The target is a MerR family transcriptional regulator from Pseudomonadota, possibly just one domain of it. The site is mostly helical, with a few loop residues, and the binder is a 125-residue nanobody. All structures and outcomes here are computed predictions of how well the interface fits, with nothing measured.

Target sequence: MENGNRLPQLAICILEEQTQVTLADLCHACAVHAERIIELVDIGLLEPRGREPARWRFSGASLQRARRALRLQRDIGVDLAGAALALELLDEIESLRARLRALGGE

Starting nanobody: QVQLVESGGGSVQAGGSLRLSCVASGDTFGIFIMGWFRQAPGKEREGVAALFTDDGETYYADSVKGRFTVSLDNAKNTVYLQMNSLKPEDTALYYCAAAGPDPSSGSYNDAKVYWGQGTQVTVSA

Numbering runs sequentially along each chain, with no antibody scheme. At the start, the binder's CDR1 and framework lie against the target's I12, I14 and L15, acidic CDR2 residues face target R67 and R71, and CDR3 reaches target E47, S62 and D91. Every replacement is in the binder, and each trial is compared with the parent sequence, meaning the best design so far.

With F32L and N109Y, the binder likely ranks far below the parent sequence. In CDR1, F32 packs against target I14 and Q64, while N109 in CDR3 hydrogen bonds to target S59 and S62. Tyrosine may be too bulky for that polar spot, but the variant has no reliable pose, and this trial cannot separate the replacements.

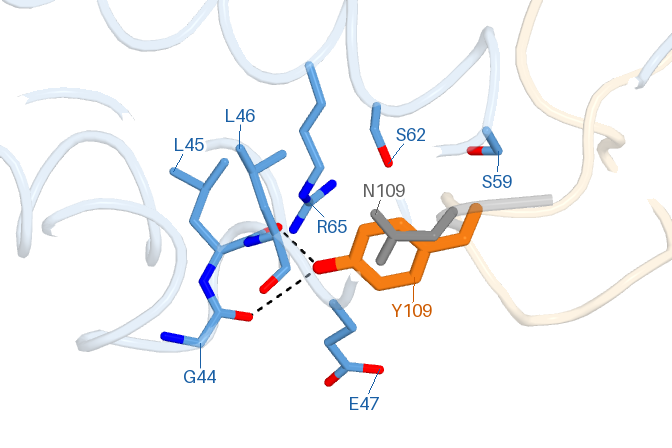
N109Y near target E47, S59 and S62, with the old side chain gray, the new one orange and target residues blue. Dashes in these pictures mark polar contacts in a single prediction; a bond that most other predictions lack is treated as absent in the text.

The predicted interaction between the target and the F32V, D54I variant suffers badly. D54 in CDR2 hydrogen bonds to target Q64 and forms salt bridges with R67 and R71. Isoleucine can do neither, and valine is much smaller than the ring at 32. Either loss could matter, and no dependable pose emerges.

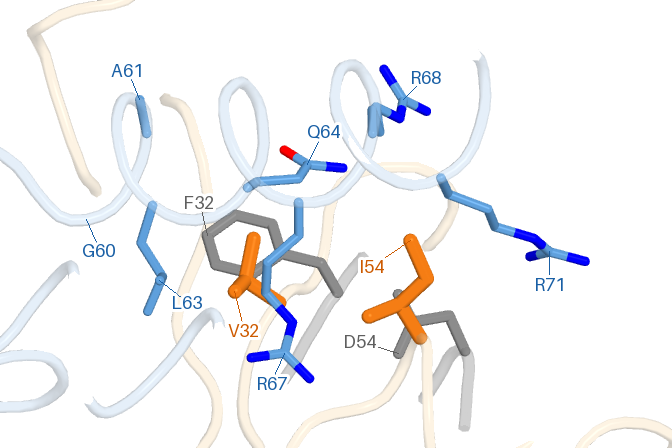
F32V and D54I near target Q64, R67 and R71.

In the modelling, A50M with N109Y appears to compromise binding severely. A50 in CDR2 only grazes target A11 and L15, and the new arrangement is uncertain. N109Y is now common to two large drops, which casts suspicion on it, although methionine might also crowd the helix.

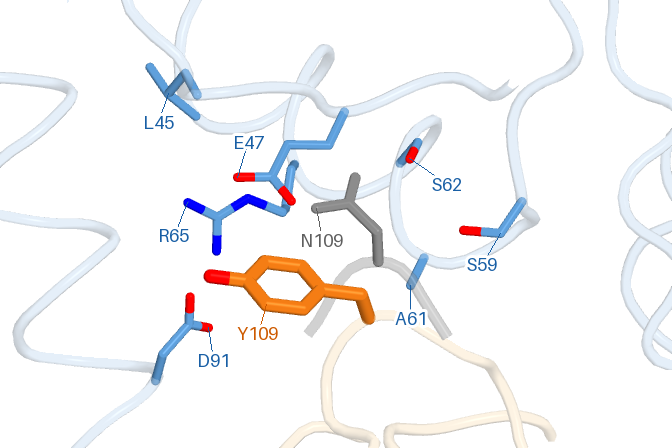
N109Y near target E47, S59, S62 and R65.

With Y59L, the binder likely ranks below the parent sequence. This CDR2 tyrosine lies against target L7, P8 and A11. The variant cannot be placed with confidence, but leucine is still hydrophobic, so the ring's reach, flat face or hydroxyl presumably matters.

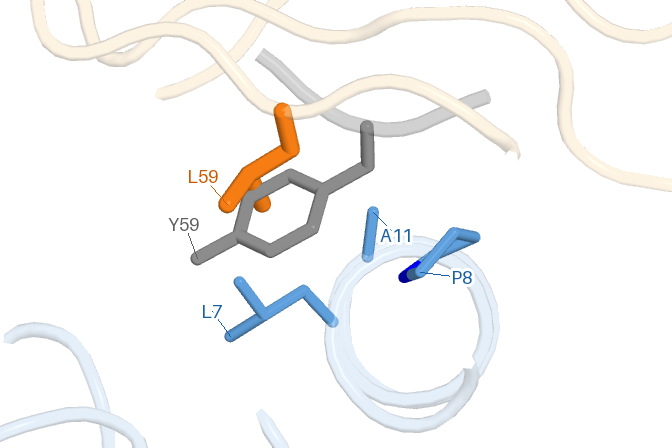
Y59L beside target L7, P8 and A11.

The modelled interaction between the target and the F32L variant suffers. There is no trustworthy pose, though leucine plausibly covers target I14 and Q64 less well than phenylalanine. The drop is smaller than when N109Y comes along, suggesting that N109Y does harm of its own.

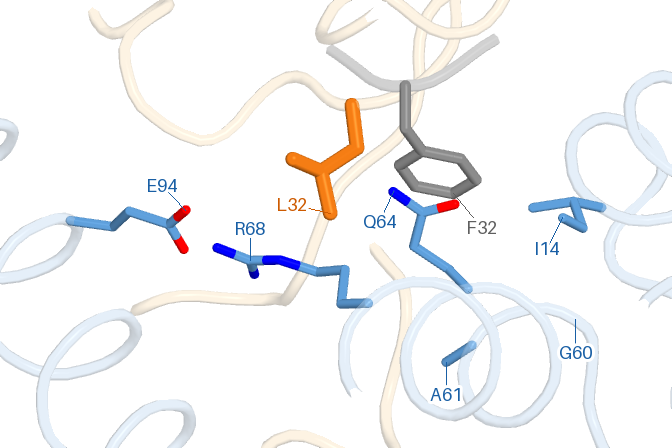
F32L near target I14, G60, A61 and Q64.

A99I with D110G appears to weaken predicted binding greatly. Both sit in CDR3 and make only glancing contact, A99 with target I14 and L15, and D110 with target A61. Added bulk or a floppier backbone could disturb the loop, but with no settled pose, the contacts do not explain the result.

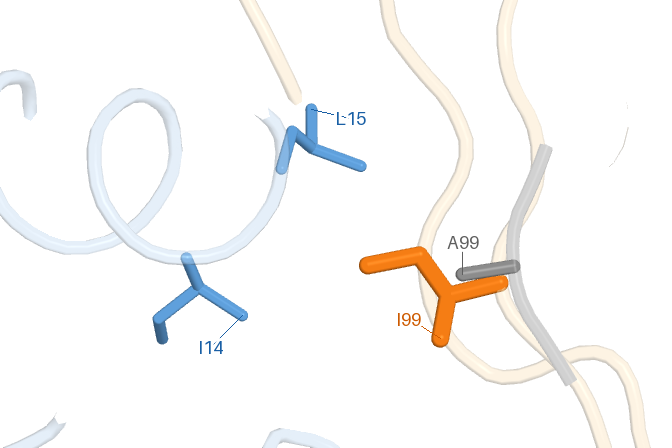
A99I beside target I14 and L15.

With A111S, the binder likely ranks above the parent sequence. The CDR3 alanine only brushes target E17 and A61, whereas serine hydrogen bonds to the A61 backbone, a plausible source of the gain. Elsewhere, binder Y59 picks up target Q9 and I12, binder F32 and F52 lose target I14, and binder E57 loses its salt bridge to target R67. A111S is carried forward.

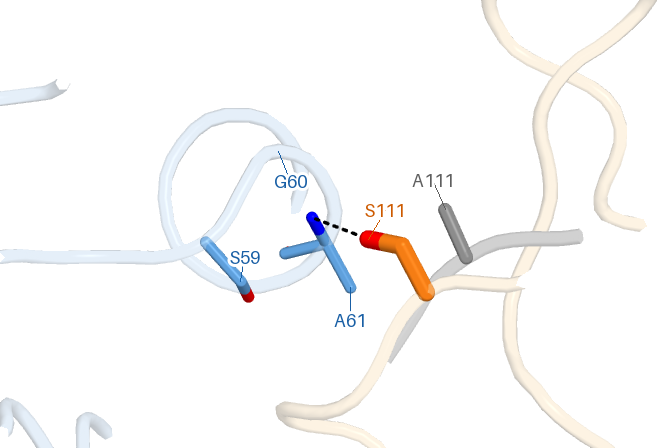
A111S beside target S59, G60 and A61.

The computed interaction between the target and the D110S variant suffers. Aspartate and serine both just skim target S59 and A61, so the local contacts offer no explanation. Binder Y108 loses its packing on target E94, while binder F29 gains target I93. The aspartate may help shape CDR3.

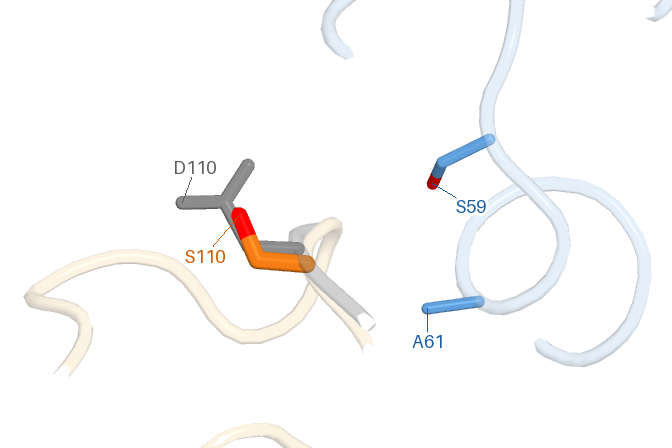
D110S beside target S59 and A61.

In the modelling, G56S, Y108R and S111Q together appear to boost binding. In CDR3, Y108 packs against target D91 and E94, while arginine packs against R65 and D91 and forms a salt bridge with D91. Glutamine at 111 reaches the backbone of target G60 as well as A61. Position 56 in CDR2 has no lasting contact either way. The CDR3 changes look chemically apt, but none of the three is tested alone. All enter the parent sequence.

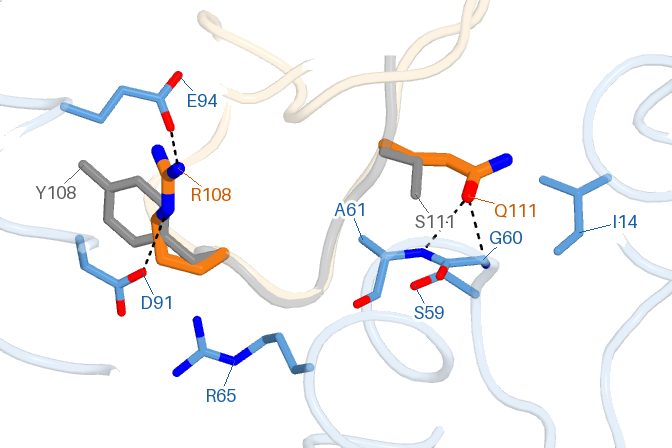
Y108R and S111Q with target G60, A61, R65, D91 and E94.

With G30S, F32D and R108Y, the binder likely ranks far below the parent sequence. G30 in CDR1 hardly meets target E94, but F32 now rests on target G60, A61 and Q64. The variant swaps that ring for a charge and gives up the charge pairing with target D91. Both could hurt, though no reliable pose shows how.

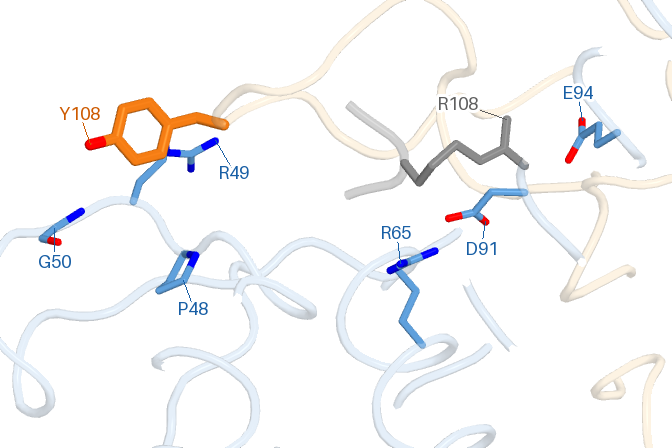
R108Y near target R65, D91 and E94, with the variant laid onto the earlier design's pose.

The predicted interaction between the target and the G30N, I33V, D54S variant suffers. Valine at 33 in CDR1 keeps isoleucine's contacts with target A11, I14 and L15, and N30 finds no steady partner. Serine at 54 loses the hydrogen bond to target Q64 and the salt bridges to R67 and R71. That is the most obvious suspect, although binder G26 and F29 also let go of the target's C-terminal helix.

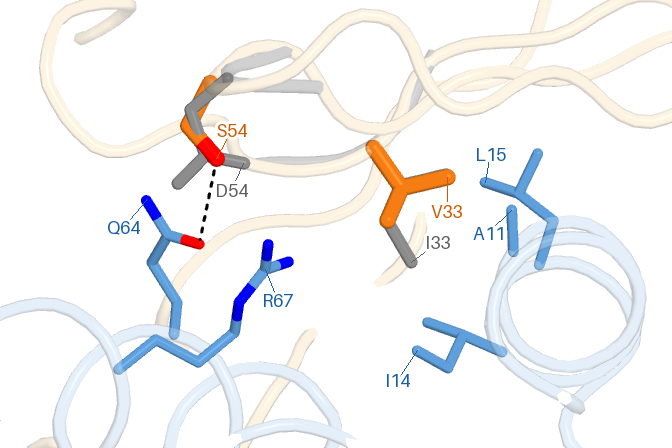
I33V and D54S with target A11, I14, L15, Q64 and R67, the old binder laid onto the new pose.

T58M with R108K appears to improve predicted binding. Position 58 in CDR2 only grazes target P8, before and after. Lysine keeps the packing on target R65 and D91 but lacks arginine's salt bridge, and binder F29 loses target I93. The contacts do not account for the gain, and neither replacement can claim it alone. Both are kept.

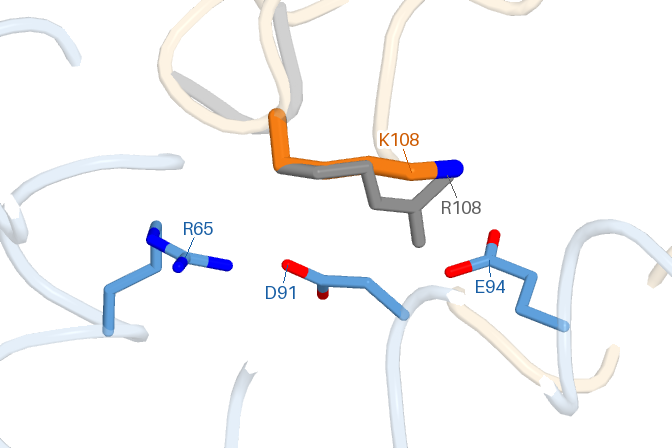
R108K with target R65, D91 and E94.

With F52N, the binder likely ranks far below the parent sequence. This CDR2 phenylalanine packs against target L7, A11, L63 and R67. Asparagine trades all of that for a hydrogen bond to target Q64, and neighbouring binder residues A50 and D55 lose packing too. A small polar group seems a poor substitute for a ring filling a largely hydrophobic patch.

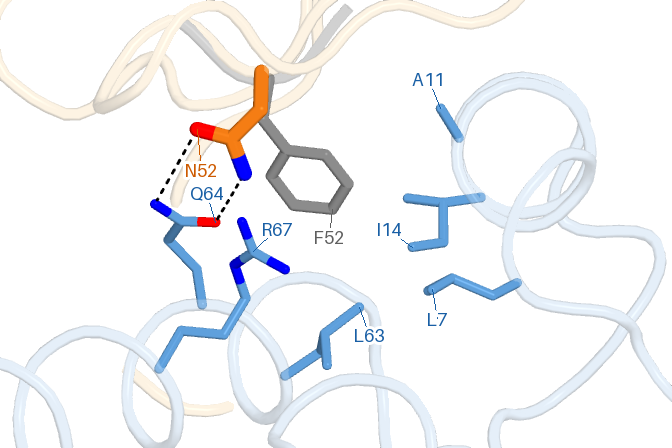
F52N among target L7, A11, L63, Q64 and R67.

The modelled interaction between the target and the E57L variant suffers. Glutamate at this CDR2 position packs against target P8, while leucine moves to L7. Binder Q111 gains a hydrogen bond to the backbone of target I14, but binder D55 loses target L7 and binder A50 loses target A11. Leucine may displace its neighbours, and it also removes a negative charge near a basic part of the target.

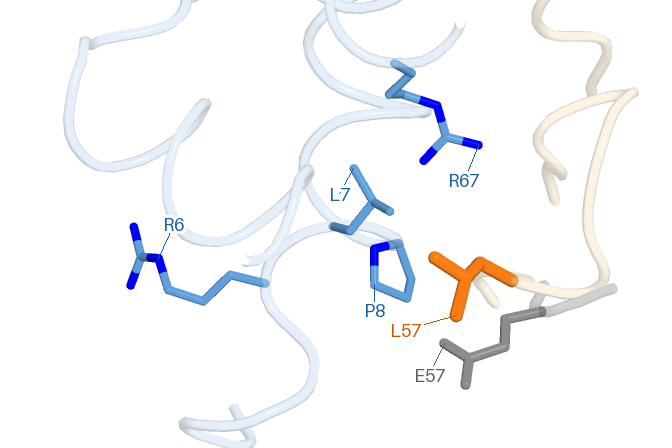
E57L near target R6, L7, P8 and R67.

In the modelling, F52L, D55E and Y59V together appear to compromise binding heavily. L52 retains only target L7, E55 moves its salt bridge from target R67 to R71, and V59 keeps target P8 and I12 but loses Q9. Blame cannot be divided, but shrinking both CDR2 rings fits the earlier losses with F52N and Y59L.

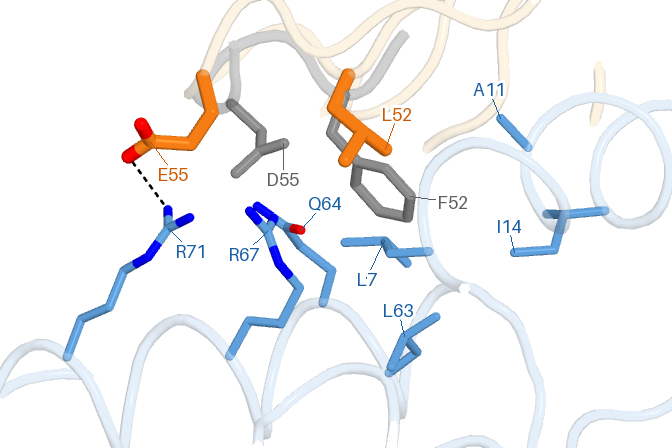
F52L and D55E with target L7, A11, L63, R67 and R71.

With F32D, the binder likely ranks far below the parent sequence. Aspartate stays against target Q64 and gains a salt bridge to R68, but no longer covers G60 and A61. Binder D54 also loses its hydrogen bond to target Q64. As with F32L, the ring appears hard to replace, and a new charge pair does not make up for it.

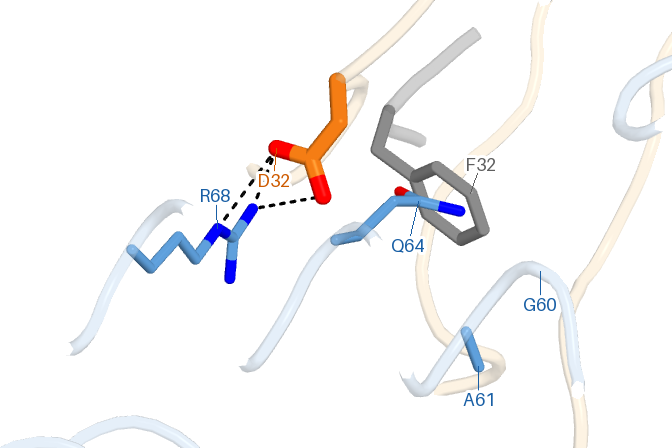
F32D beside target G60, A61, Q64 and R68.

The computed interaction between the target and the Y59L, K108D, N109T variant suffers greatly. Y59L is already unfavourable alone in an earlier parent sequence, and K108D puts an acid where lysine meets target D91. Threonine probably cannot reproduce the hydrogen bonds of N109, which now reach target S62 and the backbone of L45 and E47. These remain inferences, since the pose is unresolved.

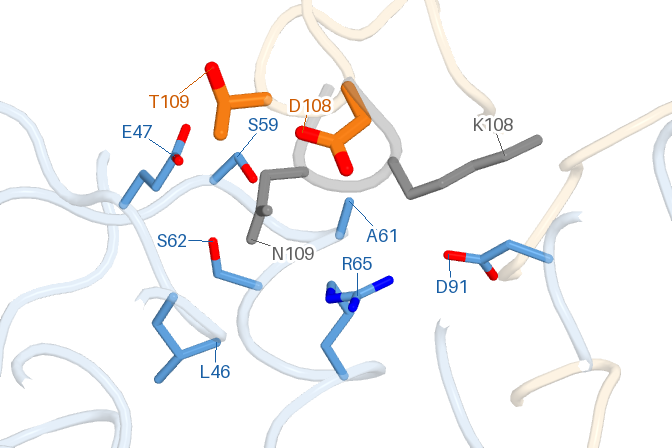
N109T and K108D near target E47, S59, S62, R65 and D91.

I33F with K108R appears to reduce predicted binding. F33 touches the same target A11, I14 and L15 as isoleucine, but binder F37 and A50 lose target I12, perhaps because the larger ring pushes them away. R108 forms salt bridges with target D91 and E94, yet brings its charge close to target R65. Crowding or repulsion could each be responsible.

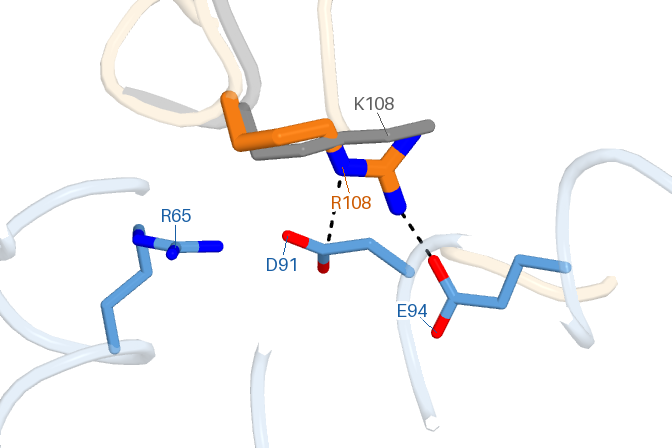
K108R with target R65, D91 and E94.

With A97E, A99L and Q111M, all in CDR3, the binder likely ranks far below the parent sequence. Glutamate at 97 largely loses alanine's packing on target L15 and brings a charge to a hydrophobic spot. L99 gains packing on target I14. Methionine at 111 rests on target A61 but cannot make glutamine's hydrogen bonds to the G60 and A61 backbone. Positions 97 and 111 are plausible culprits, though neither is isolated.

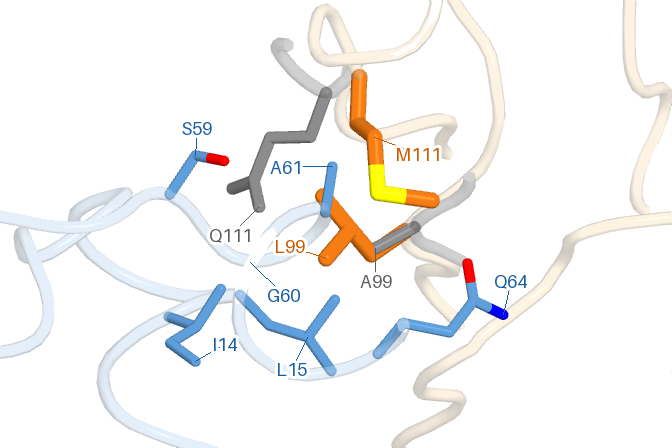
Q111M and A99L with target I14, L15, G60 and A61.

The best design overall comes from the T58M, R108K trial. It differs from the start by G56S, T58M, Y108K and A111Q, has a confidently modelled interface, and is predicted to be a far better binder.

Final sequence: QVQLVESGGGSVQAGGSLRLSCVASGDTFGIFIMGWFRQAPGKEREGVAALFTDDSEMYYADSVKGRFTVSLDNAKNTVYLQMNSLKPEDTALYYCAAAGPDPSSGSKNDQKVYWGQGTQVTVSA

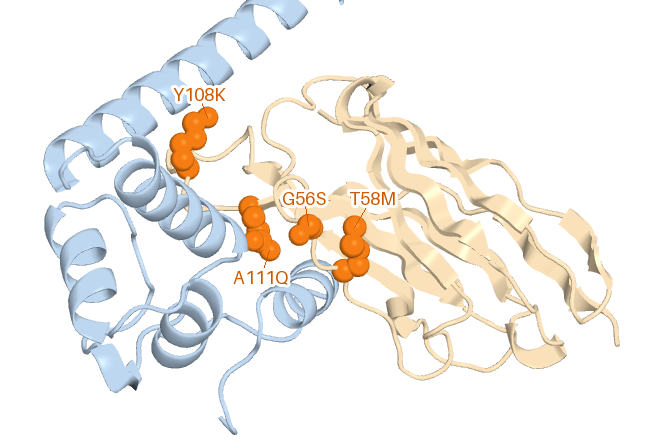
The final complex, with the target pale blue, the binder pale orange and side chains that differ from the start as orange spheres.

For this target, the predictions favor aromatic rings at binder positions 32, 52 and 59: F32 over target G60, A61 and Q64, F52 against L7, A11, L63 and R67, and Y59 along P8, Q9 and I12. Each has a single replacement that lowers predicted binding. Binder I33, F37 and A97 add hydrophobic cover around target L15, and the small alanines at 50, 97 and 99 look best left alone, though that evidence comes from combined replacements.

Around this core, the predictions favor acids at binder 54 and 55 facing the target's R67 and R71 patch, asparagine at 109 for the loop around target E47 and for S62, and a hydrogen-bonding side chain at 111 for the target backbone at G60 and A61. Position 108, beside target D91, seems to suit a positive residue, with lysine in the best design. Binder E57 and D110 are worth keeping despite their modest contacts. Avoid shrinking the rings, adding bulk at 109, or trading hydrophobic packing for an isolated hydrogen bond or salt bridge.